Designing a nanobody against a peptidylprolyl isomerase

Target, a eukaryotic peptidylprolyl isomerase: MEWIPVSKDGQVKKRIITQGSGAELPPHGSKVSVHYTGTLTNGKKFDSSVDRGTPFSFNLGLGQVIRGWDLGVKTMKKGEKAILEIPSEYAYGSQEIPKLIPANSTLIFEVELLSWK

Starting nanobody, numbered sequentially along the chain: QVQLVETGGGLVQPGGSLRLSCTASGFTFSAYAMNWVRQAPGKGLEWLSGIRGYGGTAYYADSVKGRFTISRDNAKNTLYLQMNSLQPDDTAVYFCAKDSAIVALGYDIEGMDIWGQGTQVTVSS

Predicted complex (target, then binder):
């Protein structure tokens, strides 16, 4: 249960919950498929693909998601489940999402990398 | 319940302008990136522009950069597309679409879960 830096400055970190398989990481630009649940540091949930019942997909490393996700998910193996801790600079910064995410929030994501193609 | 409704399409001459609106209901509009996507006759979907839920950061496809301006009014749950310098090649059905995930910042048509029914824009002399 050790925190692993995933950004050069060490501000974005992950903690592996379930080891993935193999040695391969998703290539830059690949379409990754994940399940995730996002919470604030006080544990309040703001979003979850698990609640929707459908995995979420995006092209890795292309800025289609918040920066902390591109940095974190590129380090994950297939089947890995990890906690990503993403400070506001790598998420929404000083911008709030009213009623959901206060300004300057650190975001916590439990992410499972299901596959890529 | 969850719904996007586009309005403002129509017939316009080349070089003309139109402003599209998209009214959202049934979800927390300000939490999600919103997008404009078009489909020209006989062609596939083309992503045009996206805007983050708050803070106004906007992104554009090269084909519309400098001519189209995306904006949103979160108090009115409304997304806009100001289209200037319209050309015949801009003739299409225009859709607004919501990203499925709060972390998504637009661009990826496959990541959009709620779509409007579209509004027709025809650019013809």

All structures and binding effects described here come from computational prediction, not from laboratory measurement.

Q: What happens to binding if we change the nanobody with G55R and E110Y?

A: Predicted binding weakens, so the starting design remains the current lead. In CDR2, Gly55 has a backbone hydrogen bond to target Gln95, whereas arginine finds no lasting partner. In CDR3, Tyr110 touches target Lys31 but lacks the charge for glutamate's salt bridge. Either loss could matter.

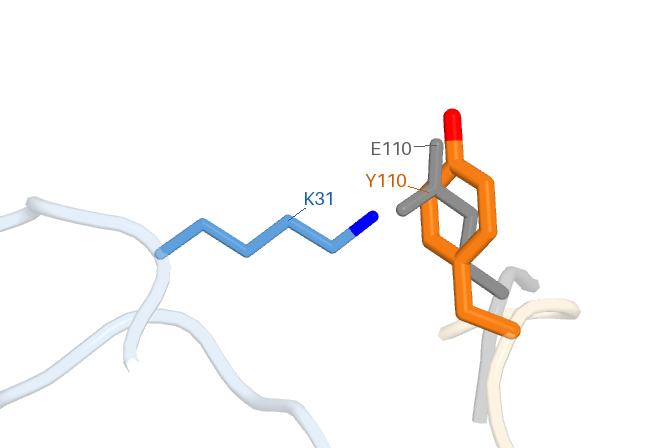
E110Y beside target Lys31, with the old side chain gray, the new one orange and the target blue. Only one of the repeated predictions is pictured each time, with dashes for its possible hydrogen bonds; only those that persist from model to model count as bonds in the text.

Q: In the model, do G106D and Y107G tighten or loosen the complex?

A: Neither; the modelled complex is about as tight, and the changes are dropped. Asp106 gains contact with target Gln64, while removing the neighboring CDR3 ring nearly ends contact there, so the effects may cancel.

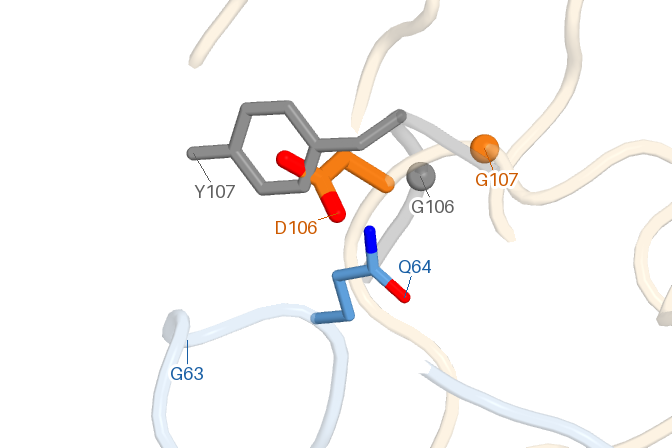
Y107G and G106D near target Gly63 and Gln64.

Q: Would A31Y and L105F make the binder better?

A: Probably, yes. The predicted gain is large, and this design becomes the current lead. In CDR1, Tyr31 rests against target Ile97 and Leu100, which alanine hardly reaches. In CDR3, Phe105 keeps leucine's contacts with target Gln64, Val65 and Ile66 and adds Tyr92. Both rings plausibly bury more nonpolar surface, though their contributions cannot be separated.

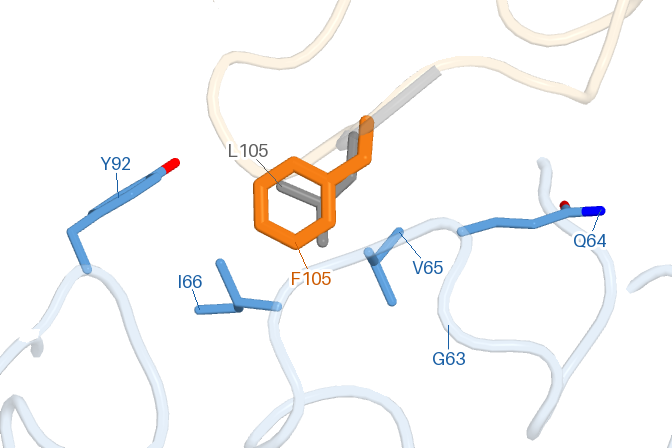
L105F among target Gln64, Val65, Ile66 and Tyr92.

Q: Does the design with I102L and G106Y lose or gain affinity relative to the current lead?

A: It loses much predicted affinity and is set aside. In CDR3, Leu102 keeps the backbone hydrogen bonds to target Asp47 and Tyr92 and adds contact with Phe46. The binder's Tyr106 hydrogen-bonds to the backbone of target Leu62, which glycine does not. These added contacts leave the loss unexplained.

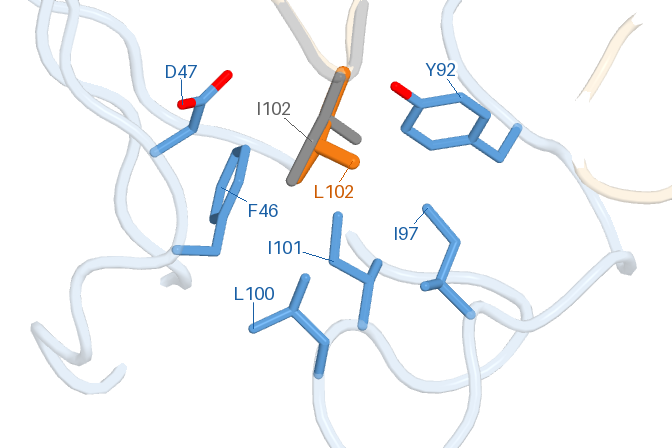
I102L near target Phe46, Asp47 and Tyr92.

Q: What happens to binding if we go with G106Y and D108N?

A: Binding is predicted to weaken, so the current lead stays. Tyr106 again reaches target Leu62. Further along CDR3, neutral Asn108 trades aspartate's salt bridge to target Lys31 and contact with Phe58 for a hydrogen bond to Asn59. Losing the charge pair may outweigh the gains.

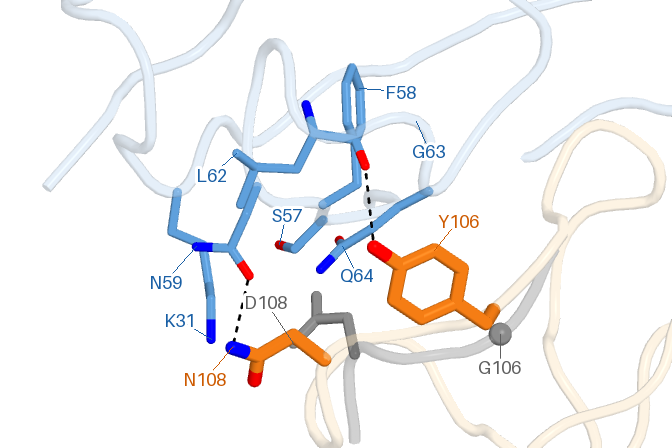
D108N and G106Y with target Lys31, Phe58, Asn59, Leu62 and Gln64.

Q: Do Y31F and S100A tighten or loosen the modelled complex?

A: Neither; computed binding hardly moves, and neither change is kept. Phe31 covers target Ile97 and Leu100 as tyrosine does. In CDR3, Ala100 preserves serine's hydrogen bond to target Arg52, which comes from the backbone. Both hydroxyl groups appear dispensable here.

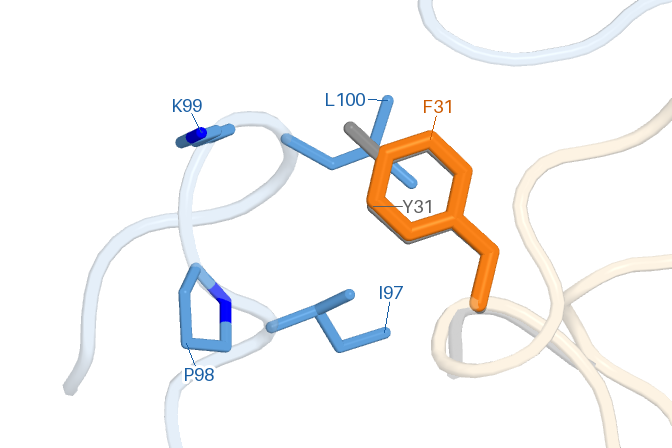
Y31F beside target Ile97, Pro98 and Leu100.

Q: Would Y107I and D113G improve the binder?

A: Probably not; it looks far worse in the model and is discarded. Ile107 still meets target Gln64, and Gly113 loses only aspartate's faint touch on target Arg52. The contacts explain little, though either change might disturb the shape of CDR3.

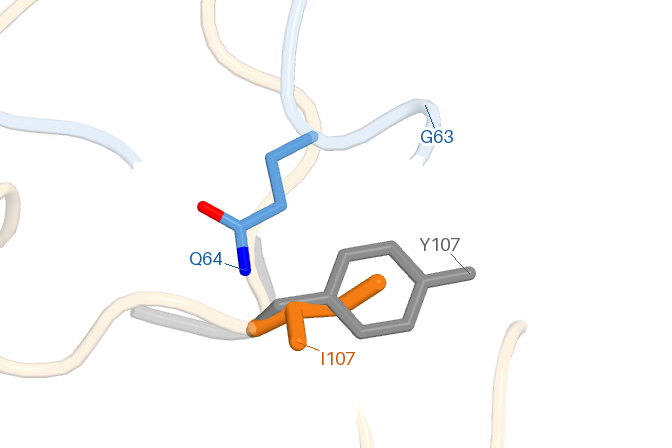
Y107I next to target Gly63 and Gln64.

Q: Is affinity lost or gained with I102L and V103T?

A: Predicted affinity falls, and the current lead stands. Leu102 adds contacts with target Phe46 and Leu100. In CDR3, Thr103 sits where valine does, against target Ile66, Trp69 and Phe109, but burying a hydroxyl in this nonpolar pocket is probably costly. The binder's Phe105 also loses contact with target Tyr92.

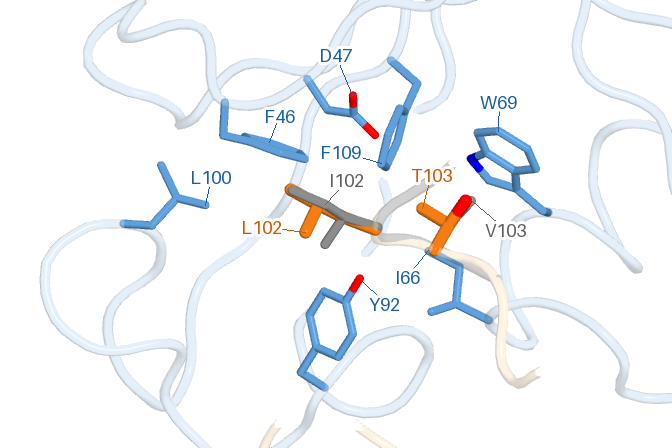
V103T and I102L among target Phe46, Ile66, Trp69 and Phe109.

Q: How does binding respond to Y54M and D113T?

A: It gets much weaker in the prediction, so both are dropped. In CDR2, Tyr54 lies along target Gln95, Ile97 and Pro98, and methionine misses Ile97. Thr113 loses the marginal contact with target Arg52. Both designs replacing the binder's Asp113 fare badly, suggesting a structural role, although neither isolates it.

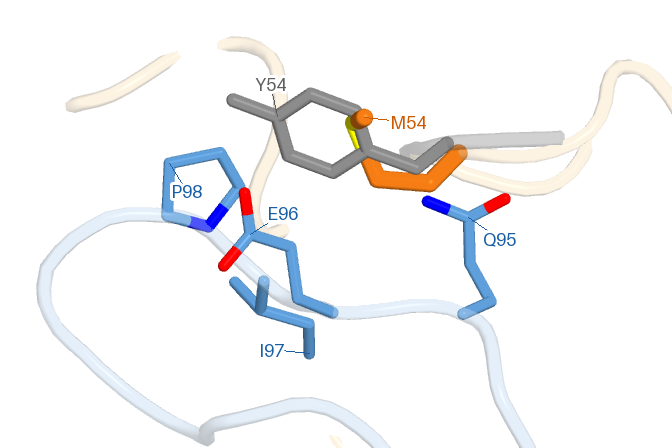
Y54M alongside target Gln95, Ile97 and Pro98.

Q: In the model, do Y31F and A101I tighten or loosen the complex?

A: They loosen the modelled complex greatly and are rejected. Phe31 retains tyrosine's contacts. In CDR3, Ile101 reaches target Trp69 as well as alanine's partners Tyr36 and Phe56, but neighboring binder residues lose backbone hydrogen bonds to target Arg52, Asp47 and Tyr92. The extra bulk probably pushes the loop out of place.

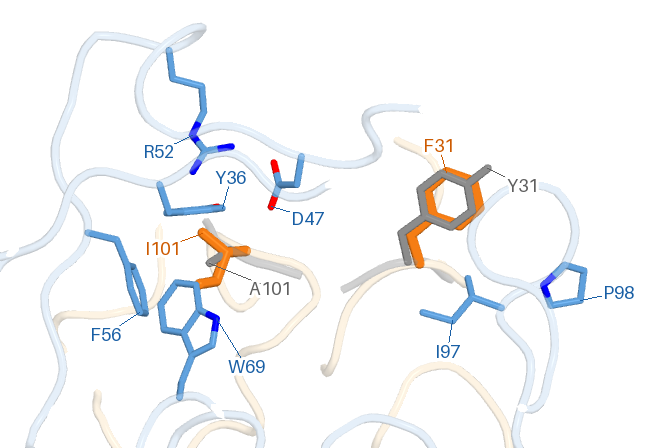
A101I and Y31F with target Tyr36, Phe56, Trp69 and Ile97.

Q: Would Y31M and A101D make a better binder?

A: Probably not; the prediction is far worse, and the current lead is unchanged. The model cannot place this design reliably, so its contacts are unknown. Possible causes are burying a charge against target Tyr36 and Phe56 and removing the ring that covers target Ile97 and Leu100.

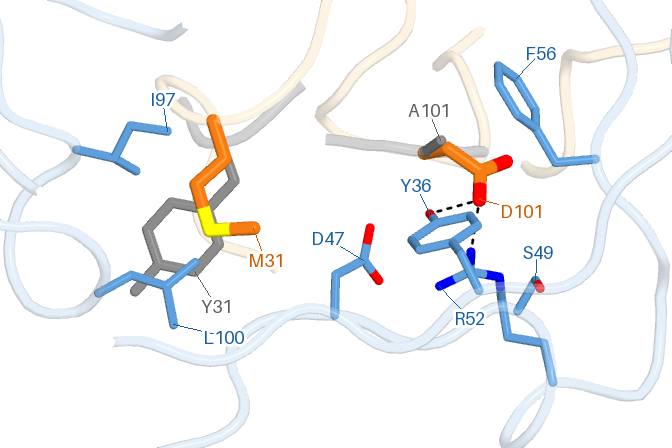
A101D and Y31M with target Tyr36, Phe56, Ile97 and Leu100.

Q: Does the design with I102L and Y107G lose or gain affinity?

A: It gains predicted affinity and becomes the current lead. Leu102 adds target Phe46 and Leu100 to isoleucine's contacts, while Gly107 largely lets go of target Gln64. New hydrogen bonds link the binder's Asp108 to target Ser57 and Phe58, and its Tyr31 to target Pro98. Neither change brings a gain in its earlier pairings, so the benefit seems to depend on context, perhaps with glycine letting the loop settle around leucine.

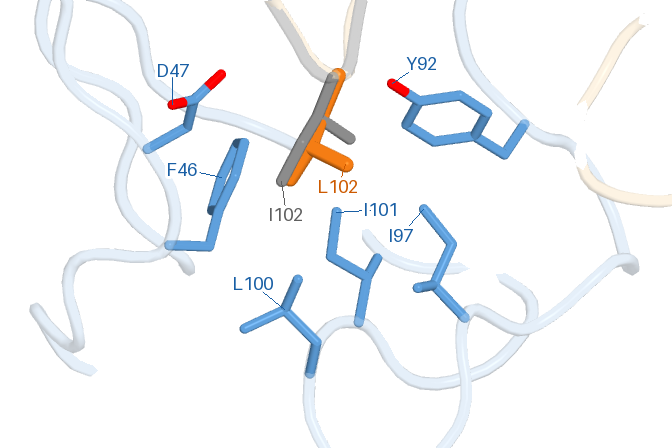
I102L among target Phe46, Asp47, Tyr92 and Leu100.

Q: What happens to binding with G106Y and E110D?

A: Nothing really; predicted binding is roughly unchanged, and the current lead stays. Tyr106 engages target Leu62, Gly63 and Gln64. The shorter Asp110 keeps glutamate's salt bridge to target Lys31 but loses the one to Lys117, possibly offsetting that gain.

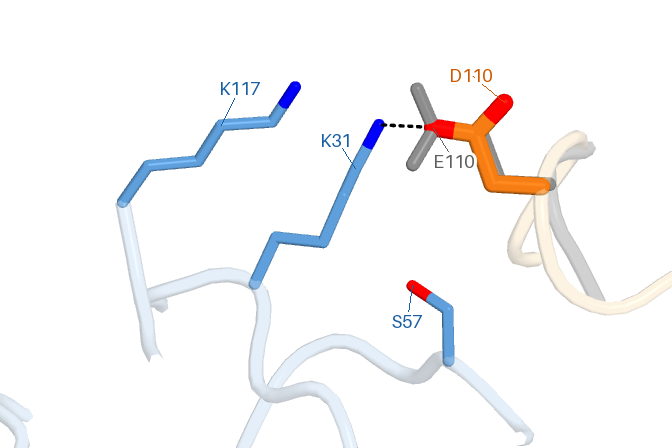
E110D near target Lys31, Ser57 and Lys117.

Q: Is the modelled complex tighter or looser with A104G and G106Y?

A: It is computed to be much looser, so neither is kept. Gly104 lacks the methyl group that meets target Phe56, and Tyr106 contacts only target Gln64. The binder's Ala101 also loses target Tyr36, and its Val103 loses packing against target Ile66 and a hydrogen bond to Tyr92. Alanine may help hold this part of CDR3 in position.

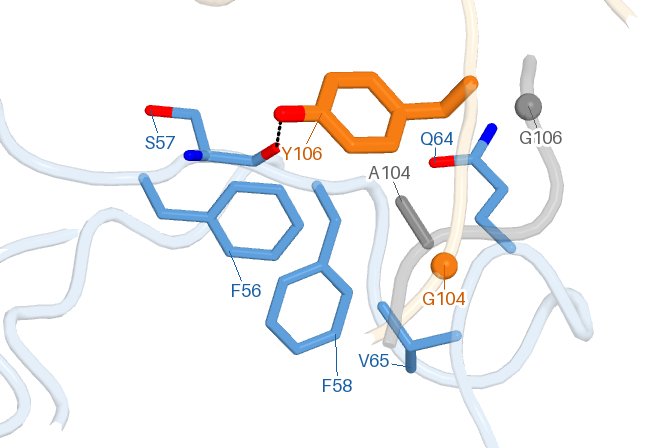
A104G and G106Y near target Phe56, Gln64 and Val65.

Q: Would L102R and D108Y make the binder better?

A: Probably not; it looks far worse in the prediction and is set aside. Arg102 keeps leucine's contacts and adds a hydrogen bond, but brings a charge beside the target's nonpolar Phe46 and Leu100. Tyr108 spreads over the surface yet gives up aspartate's salt bridge to target Lys31 and hydrogen bonds to Ser57 and Phe58. Either could be responsible.

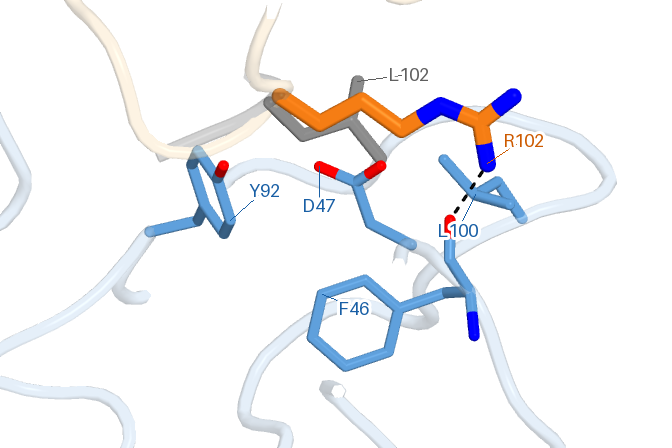
L102R beside target Phe46, Asp47, Tyr92 and Leu100.

Q: Relative to the current lead, do D99I and G106Y lower or raise affinity?

A: They raise predicted affinity, and both are carried forward. Early in CDR3, Asp99 has no stable target partner, whereas Ile99 leans on target Phe56, a suitable nonpolar match. Tyr106 hydrogen-bonds to the backbone of target Leu62 and covers Gly63 and Gln64. Earlier designs with G106Y bring no gain, which hints at a role for Ile99 without isolating it.

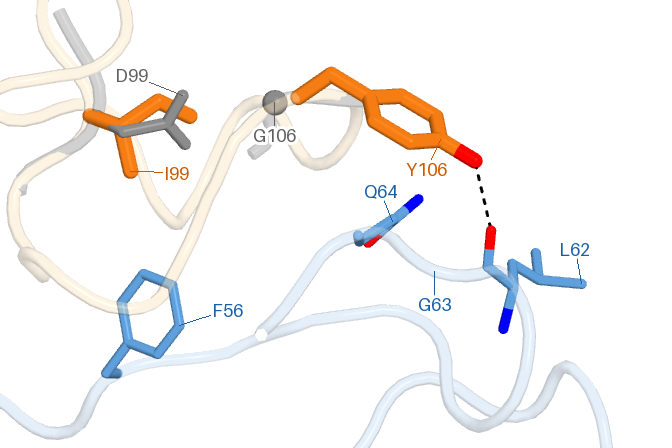
G106Y and D99I with target Phe56, Leu62, Gly63 and Gln64.

Q: What happens to binding if we go with A101W and Y106S?

A: Predicted binding gets much weaker, and the current lead stands. Trp101 reaches beyond alanine to target Ser49 and Arg52, but the binder's Ile99 loses target Phe56, and its Val103 loses the hydrogen bond to target Tyr92. This again suggests crowding. Ser106 also gives up nearly all of tyrosine's contacts.

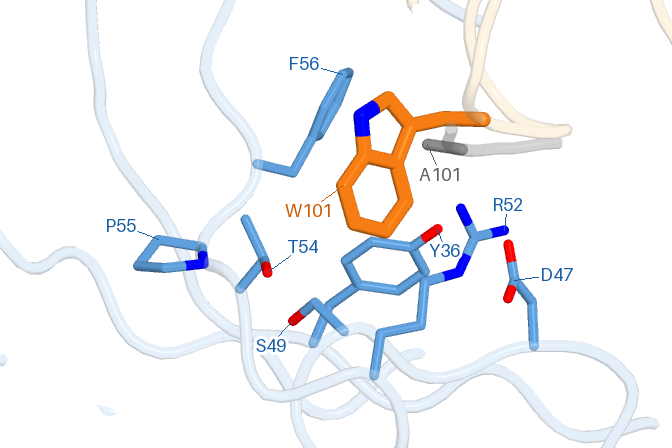
A101W among target Tyr36, Ser49, Arg52 and Phe56.

Q: In the model, do S100T and G107R tighten or loosen the complex?

A: They loosen the modelled complex sharply and are dropped. Where serine and glycine make only glancing contact, Thr100 meets target Arg52, and Arg107 meets target Phe56 and Ser57. However, the binder's Ile99 loses target Phe56, and its Asp108 loses the hydrogen bond to target Ser57. Arginine may be displacing better partners.

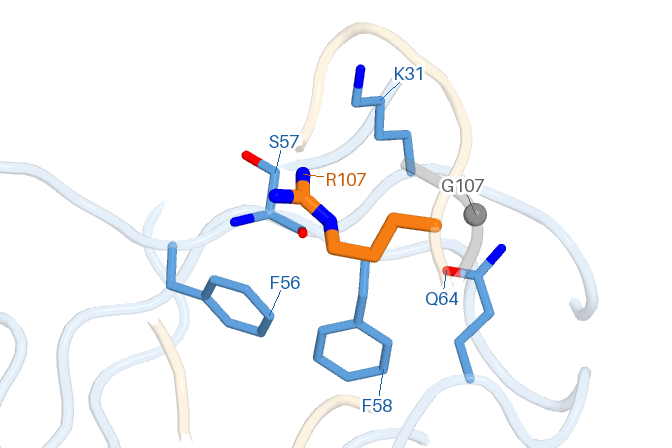
G107R near target Lys31, Phe56, Ser57 and Phe58.

The best design overall carries A31Y, D99I, I102L, L105F, G106Y and Y107G. It is predicted to bind far better than the starting nanobody, and its interface is modelled with confidence.

Final sequence: QVQLVETGGGLVQPGGSLRLSCTASGFTFSYYAMNWVRQAPGKGLEWLSGIRGYGGTAYYADSVKGRFTISRDNAKNTLYLQMNSLQPDDTAVYFCAKISALVAFYGDIEGMDIWGQGTQVTVSS

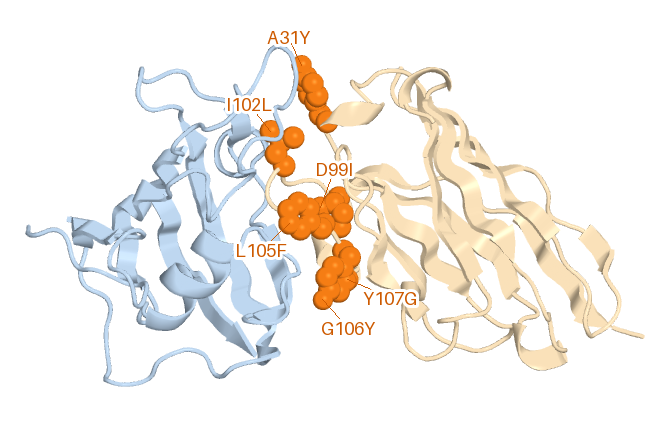
The whole final complex, with the target pale blue, the binder pale orange and side chains that differ from the start as orange spheres.

For this target, the predictions favor a largely nonpolar CDR3 whose backbone hydrogen-bonds to target Asp47, Gln64, Ile66 and Tyr92. The binder's Val103 fills the pocket of target Ile66, Trp69 and Phe109, while its Ile99, Ala101 and Ala104 gather around target Phe56. Its Leu102 suits target Phe46 and Leu100, although gains appear only alongside glycine at binder position 107.

Around that core, they favor aromatic side chains at binder positions 31 and 54, against the target loop bearing Ile97, and at 105 and 106, near target Gln64. Acidic residues at binder positions 108 and 110 complement target Lys31.

Because the changes come in pairs, the cautions are inferences. In the binder, the predictions argue against bulk or charge at 101, charge at 102, polarity at 103, glycine at 104, arginine at 107, and replacing Asp108 or Asp113. They disfavor added contacts that cost the loop its existing fit.